Designing a minibinder against a Candidatus Cloacimonadota protein

The target is a fibronectin type III domain-containing protein from Candidatus Cloacimonadota.

Target sequence: MKYRNLILLLSLILLASCMVKRNNPLDPVGNPNIIVPDQVSGLQCFASGTGAANKYVELRWNANPSLNTDGYYIYVGMAYNSEYAVVDTVFTNISSHGGKPWHNVKAGDYWYKVSAFRDVFSEDGIAQGKLEGRRSEPRFVRVPA

Starting binder sequence: NSLIEADDKEIRELQRELAELLGQVAAIARKGGMSEADAYEVDRLQARFREVKYRLVQVQARRARRRRQ

This is the structural model for those sequences.
């Protein structure tokens, strides 16, 4: 029976493939444009209550997989179909952001989006920029007076 | 080879520290309603997280260079 040698060869090939992929699970060597973060899902917004002296918006969302997400951009707009601008950046892969002092908001109506980003590094470990995934669906929040 | 083994040890230690830092940030985020003290602590932890992450990438790059030599 010669199947043992074939099985051993196939096993070595599979192990080599797994080892190559595992060596850099957090570092996108050679393929920065292929792996963008997933679109953020589950965005919810919570505002400070009526009459609050310190007004805020707290955001929560579903965390993205850690292998392709290093942080999030927080966008705000004034209407559902308006232009949105980044107002804050979260530099860890967590599923919430908000409160004081990062969001010094006034009473009013706001639309939020959140996108995930991944850091890109060269072979020498030099930061090259960030890859940003598709922004979340917009979410409305009212901050009362 | 002993240089590569030292790199491997440093990589594992850095990865452990990243996991600990992420856990600390996540614990604060789970509380809901962020105080000013909580916001300051999250900023500090995220700055440290970035430092450790960038060091990890540097050590991984150094290890890769040593493997080629």
């Amino acid at each position: 029976m010669k199947y043992r040698n074939l099985i051993l060869l196939l096993s070595l090939i599979l192990l080599a493939s797994c080892m190559v992929k595992r060596n850099n699970p957090l570092d996108p060597v050679g393929n920065p444009n292929i792996i963008v973060p997933d679109q953020v899902s589950g965005l919810q917004c919570f505002a400070s209550g009526t009459g609050a002296a310190n007004k805020y918006v707290e955001l929560r969302w579903n965390a993205n997989p850690s292998l392709n997400t290093d942080g999030y951009y927080i966008y705000v707009g004034m209407a559902y179909n308006s232009e949105y601008a980044v107002v804050d950046t979260v530099f860890t892969n967590i599923s919430s952001h908000g409160g004081k002092p990062w969001h010094n908001v006034k009473a009013g109506d706001y639309w939020y989006k959140v996108s995930a980003f991944r850091d890109v590094f060269s072979e020498d470990g030099i930061a090259q920029g960030k890859l940003e995934g598709r922004r979340s669906e917009p979410r409305f929040v009212r901050v009362p007076a | 080879n002993s240089l590569i083994e030292a790199d491997d040890k440093e990589i594992r230690e850095l990865q452990r520290e990243l996991a600990e830092l992420l856990g600390q940030v996540a614990a604060i985020a789970r509380k809901g309603g962020m105080s000013e003290a909580d916001a300051y602590e999250v900023d500090r932890l995220q700055a440290r997280f970035r430092e450790v992450k960038y060091r990890l990438v540097q050590v991984q790059a150094r290890r890769a260079r040593r493997r080629r030599q």

Every structure and every effect on binding described here is predicted by computation rather than measured.

1. What does R50Q do in the binder's second helix? Result: predicted binding is greatly reduced, and the starting design stays. Binder Arg50 lies against target Phe91, whereas the glutamine variant cannot be placed reliably on the target. Arginine's long chain and flat, charged tip may cover the aromatic ring in a way that the shorter amide cannot.

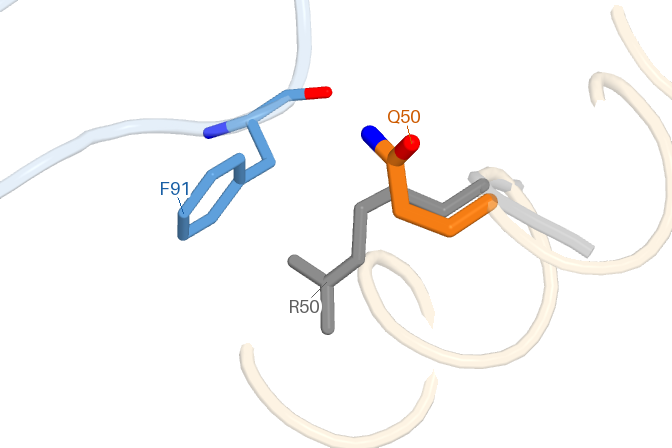
R50Q near target Phe91, overlaid on the earlier pose, with the old side chain gray, the new one orange and the target blue. These views use one predicted model apiece and draw its polar contacts as dashes; the description keeps to bonds found in a majority of the models.

2. How does A29G/A39I, with an edit in each helix, compare with the start? Result: it is a poorer predicted binder and is dropped. Binder Ala29 grazes target Ile94 and Ser96, and binder Ala39 rests on target Pro101 and Trp102. The variant's placement is uncertain. Glycine could loosen the first helix, or isoleucine could crowd the target's rings, but the effects cannot be separated.

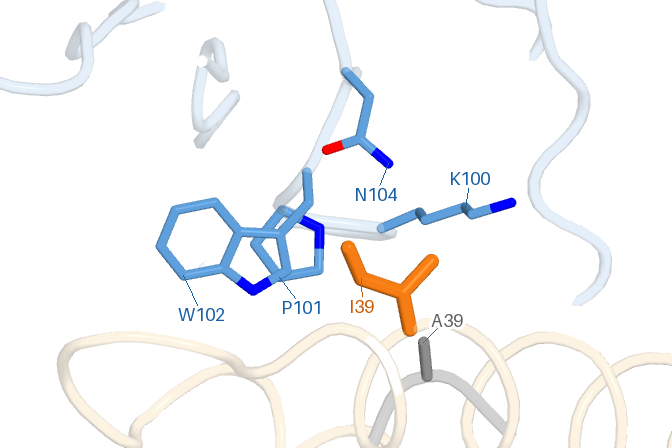
A39I beside target Lys100, Pro101 and Trp102.

3. What follows from F49H in the second helix? Result: predicted binding is improved, making this the best design so far. Histidine sits against target Thr92 just as phenylalanine does, and its polar ring may better suit a neighbor bearing a hydroxyl. Elsewhere, binder Asp43 gains a salt bridge to target Lys100, while binder Met34 and Val42 leave target Trp102 and binder Ala39 leaves target Pro101. The benefit may therefore come partly from a shift in the whole interface.

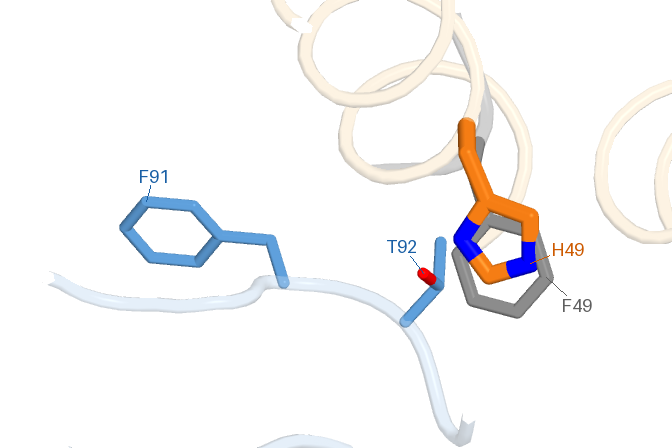
F49H with target Phe91 and Thr92.

4. With His49 in place, how does the binder respond to V25F/A39G? Result: the variant scores far below the best design so far and is discarded. Before the edits, Val25 in the binder's first helix meets target Ile94, and binder Ala39 meets target Lys100 and Trp102. Afterward, no dependable complex emerges. Phenylalanine may be too bulky, while glycine removes a contacting methyl group and favors helices less. Either could be responsible.

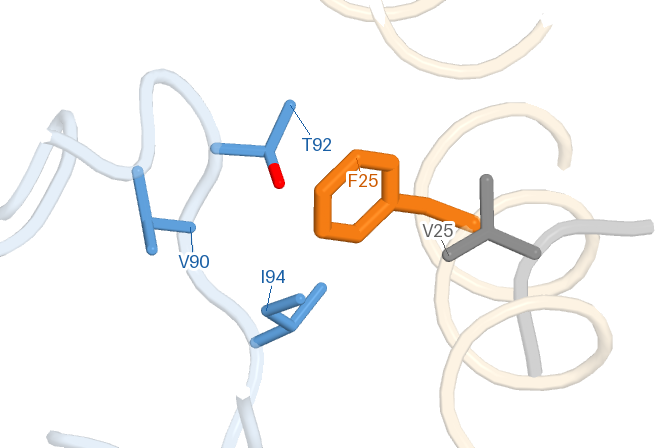
V25F near target Val90, Thr92 and Ile94.

5. What is the effect of E36I/Y54K, both in the second helix? Result: predicted binding is sharply reduced, so neither edit is kept. Binder Glu36 only brushes target Pro101, but binder Tyr54 lies against target Phe121 and Ala127. The variant has no well-defined position on the target. Trading an aromatic ring for a charge beside those nonpolar residues is a plausible cause, though this pair does not isolate it.

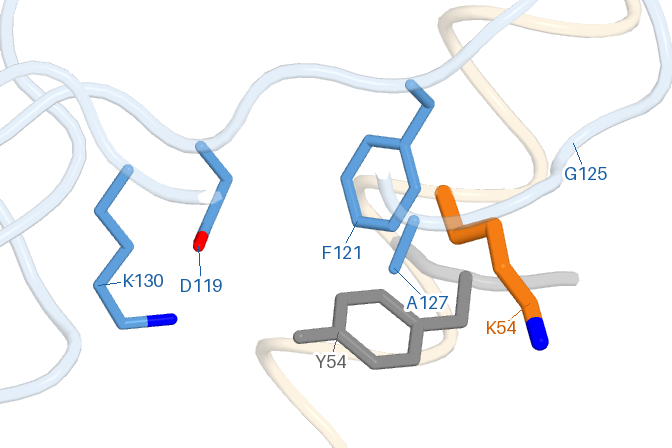
Y54K among target Asp119, Phe121, Ala127 and Lys130.

6. Does Q60K, late in the second helix, make a difference? Result: the variant is far inferior by the score and is set aside. Binder Gln60 has no persistent contact with the target, yet with lysine the modelled complex becomes unreliable. The contacts do not explain this.

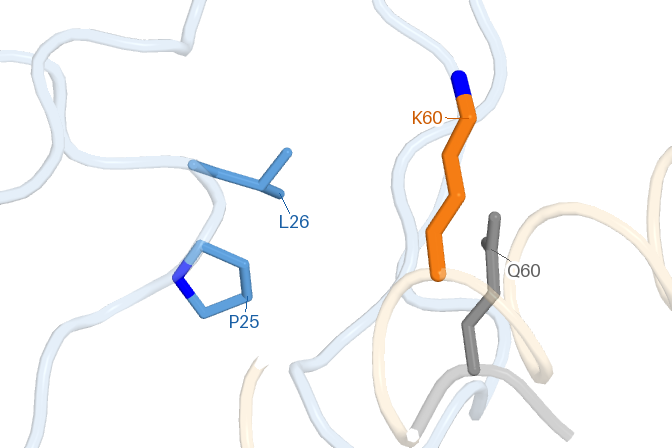
Q60K with target Pro25 and Leu26.

7. How does E36S fare near the start of the second helix? Result: it scores below the best design so far, and the binder keeps Glu36. A glancing contact with target Pro101 gives way to one with target Asn54. Binder Lys53 gains packing against target Asp70, but binder Gln46 loses its hydrogen bond to the backbone of target Phe91. That distant loss may account for the decline.

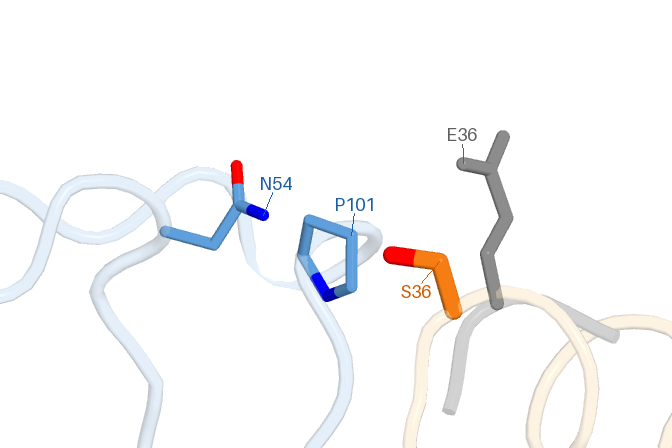
E36S near target Asn54 and Pro101.

8. What happens with Q46R in the second helix? Result: this is a much poorer predicted binder and is not retained. Binder Gln46 nestles against target Phe91 and Thr92, hydrogen bonding to Thr92 and to the Phe91 backbone. With arginine, no convincing arrangement is found. Its side chain is longer and donates hydrogen bonds without accepting them, so it probably cannot reproduce that fit.

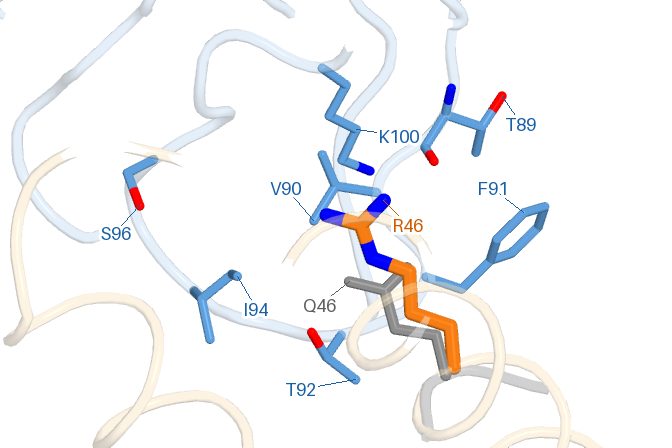
Q46R overlaid on the earlier pose, beside target Val90, Phe91 and Thr92.

9. What does A29T change in the first helix? Result: predicted binding is essentially unchanged, and binder Ala29 stays. Alanine skims target Ile94 and Ser96, while threonine skims target Arg60 and Ile94. There seems to be room for a slightly larger side chain, but it finds no firm interaction.

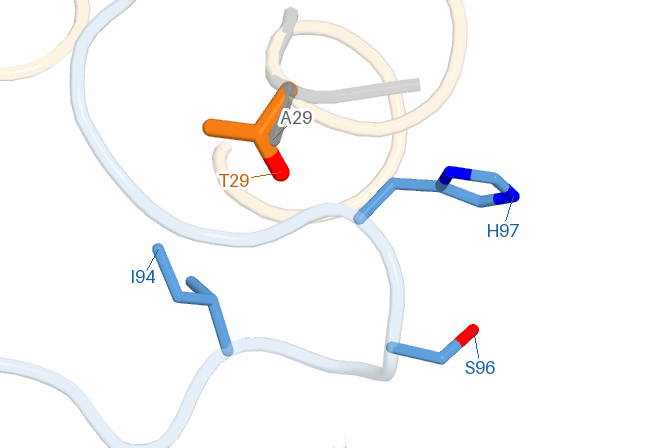
A29T beside target Ile94, Ser96 and His97.

10. Where does L22I/Q46T rank? Result: it scores far below the best design so far, and both edits are dropped. Leu22 in the binder's first helix lightly touches target Thr92, Asn93 and Ile94, while binder Gln46 hydrogen bonds to target Phe91 and Thr92. The variant cannot be positioned with confidence. Threonine may be too short to make those bonds, although the isoleucine could also contribute.

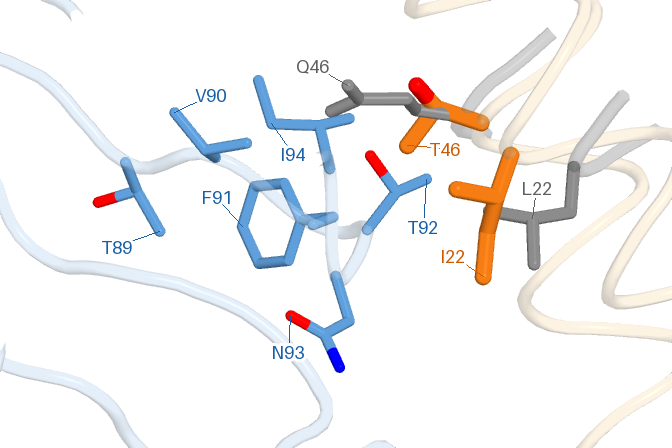
L22I/Q46T along the target stretch from Thr89 to Ile94.

11. What comes of adding a carbon with V57I in the second helix? Result: predicted binding is reduced, so binder Val57 remains. Both side chains contact target Phe121 and Gly125, but in the variant binder Ala39 loses its contact with target Trp102. The extra bulk may nudge the helix enough to disturb its other end.

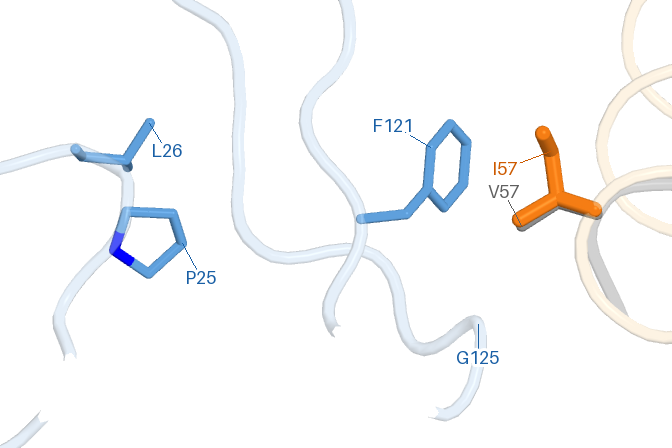
V57I with target Phe121 and Gly125.

12. How does Q46E/Q58R, which places opposite charges on the second helix, perform? Result: it is superior by the score, and both edits join F49H. Binder Glu46 preserves glutamine's contacts with target Phe91 and Thr92 and adds a hydrogen bond to the Thr92 backbone. Binder Arg58 stays peripheral, grazing target Ile126 as well as Gly125, which glutamine already brushes. A carboxylate is well suited to accepting hydrogen bonds from backbone amides, but neither edit can be credited alone.

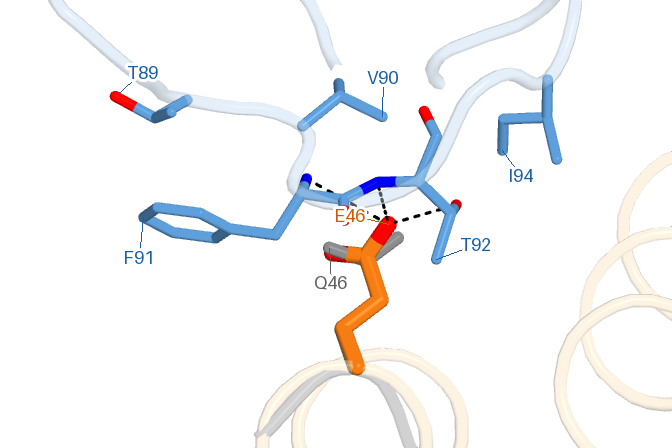
Q46E beside target Val90, Phe91 and Thr92.

13. What does reversing a charge with E46R do? Result: predicted binding is greatly reduced, and binder Glu46 is kept. Glutamate hydrogen bonds to the backbone of target Phe91 and Thr92, whereas arginine again leaves the complex poorly defined. This supports the inference that the site needs a hydrogen bond acceptor of moderate size.

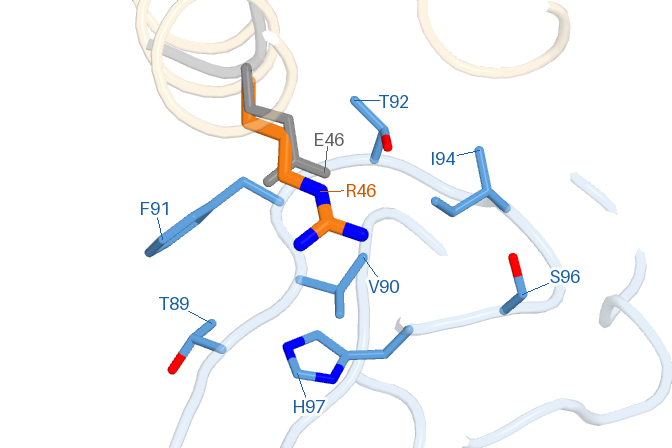
E46R overlaid on the earlier pose, near target Phe91, Thr92 and Ile94.

14. What happens when V42Y puts a ring on the second helix? Result: the variant is a better predicted binder and becomes the best design so far. Binder Val42 has no lasting target contact, but tyrosine reaches target Lys100, whose long side chain offers a surface for a ring. Binder Ala29 and Gly33 gain backbone hydrogen bonds to the backbone of target Gly98, and binder Met34 moves from target Gly98 to Gly99. These gains apparently outweigh the loss of binder Val25's contact with target Ile94 and of binder Glu46's bond to the target Thr92 backbone.

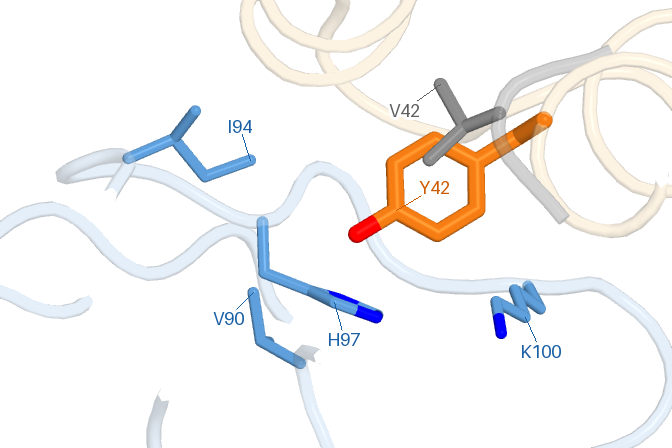
V42Y among target Val90, Ile94, His97 and Lys100.

15. Does Q24R in the first helix matter? Result: the variant scores about level with the best design so far and is not adopted. Neither glutamine nor arginine engages the target consistently, as expected of a position outside the interface.

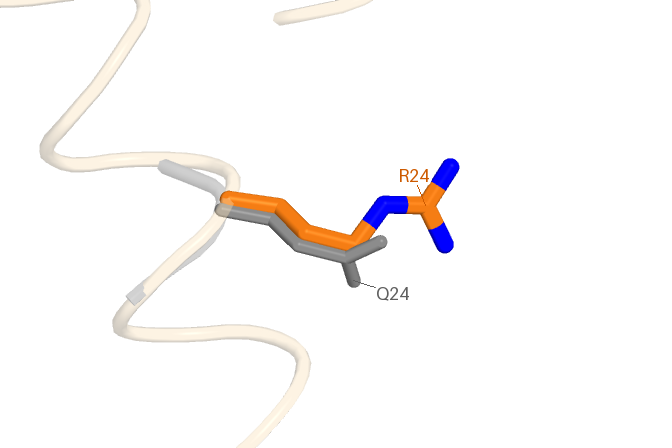
Q24R, with no target residue close enough to draw.

16. How does the shorter, neutral side chain of E46N compare? Result: it is inferior by the score, so glutamate stays. Asparagine keeps the packing and backbone hydrogen bond at target Phe91 and adds a bond to the backbone of target Thr89. Binder His49 also bonds to the target Phe91 backbone and binder Tyr54 engages target Asp119, while binder Met34 loses target Gly99. The contacts do not readily explain the decline, though glutamate's charge or reach may matter.

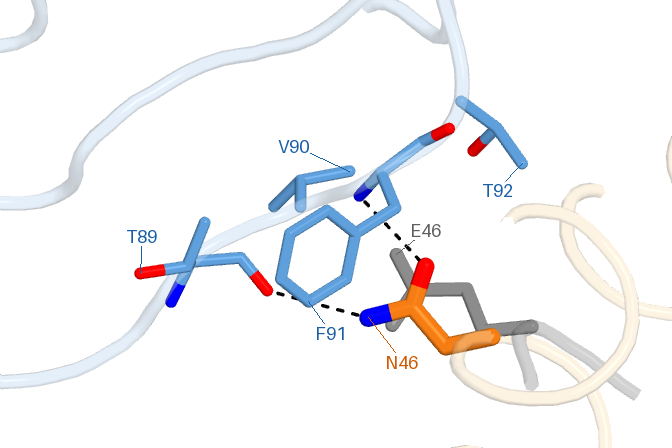
E46N with target Thr89, Val90, Phe91 and Thr92.

17. What does enlarging the ring with Y42W do? Result: predicted binding is reduced, and the binder retains Tyr42. Tryptophan still meets target Lys100 and also reaches target Val90. Binder Val25 regains target Ile94, and binder Glu46 touches target Val90 and recovers its bond to the target Thr92 backbone. These added contacts leave the outcome unexplained, and show that a busier interface need not score higher.

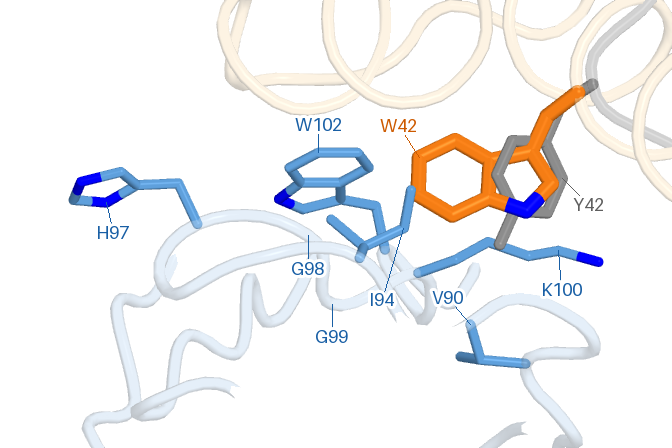
Y42W near target Val90, Lys100 and Trp102.

18. What follows from K53R, which preserves a positive charge on the second helix? Result: predicted binding is about unchanged, and binder Lys53 stays. Both side chains form salt bridges with target Asp70 and Asp119, and arginine's extra packing against Asp70 brings no clear benefit. Charge appears to matter more here than exact shape.

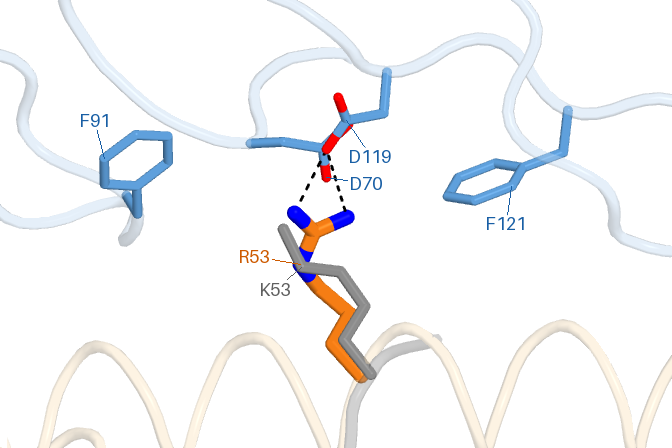
K53R with target Asp70, Phe91, Asp119 and Phe121.

19. How does K53S/V57W fare? Result: it is a far poorer predicted binder and is discarded. Beforehand, binder Lys53 pairs with target Asp70 and Asp119, and binder Val57 fits against target Phe121 and Gly125. The variant has no trustworthy placement. Serine cannot form those salt bridges and tryptophan may overfill the valine's space, but their shares of the loss are unknown.

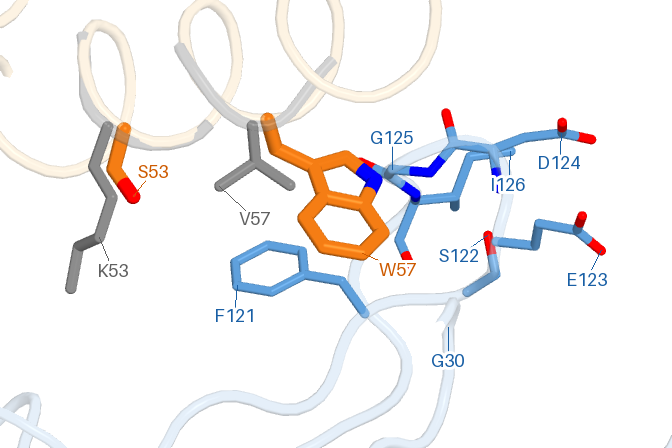
K53S/V57W overlaid on the earlier pose, near target Phe121, Asp124 and Gly125.

The best design overall is variant 14, carrying V42Y/Q46E/F49H/Q58R. It scores far above the start, and its interface is predicted with confidence.

Final binder sequence: NSLIEADDKEIRELQRELAELLGQVAAIARKGGMSEADAYEYDRLEARHREVKYRLVRVQARRARRRRQ

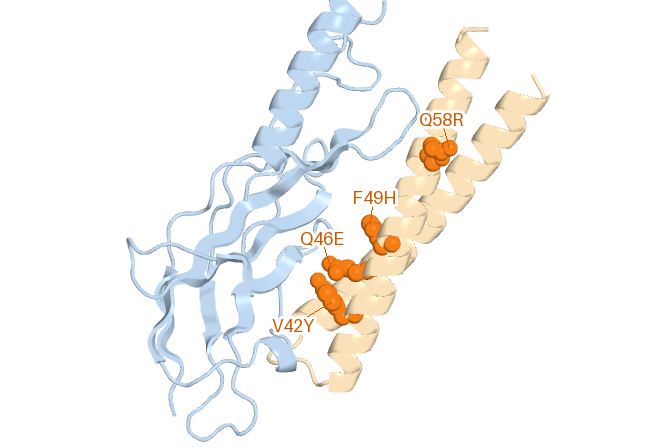
The final complex, with the target pale blue, the binder pale orange and side chains that differ from the start as orange spheres.

The predictions favor a binder whose second helix carries most of the interface. At its center, binder Glu46 hydrogen bonds to the target Phe91 backbone, binder Arg50 lies against the same residue, and binder His49 meets target Thr92. On one side, binder Tyr42 and Asp43 offer target Lys100 a ring and a negative charge, and the small binder Ala39 fits against target Lys100 and Trp102. Nearby, the binder's backbone at Ala29, Gly33 and Met34 bonds to target Gly98 and Gly99. On the other side, lysine or arginine at binder position 53 pairs with target Asp70 and Asp119, while binder Tyr54 and Val57 give target Phe121 an aromatic and a compact nonpolar partner.

In the binder, the predictions disfavor arginine or asparagine at 46, glutamine at 50, lysine at 60 and serine at 36, as well as enlarging Tyr42 or Val57. Replacing Val25, Ala39 or Tyr54, or removing the charge at 53, also looks risky, though that evidence comes only from paired edits.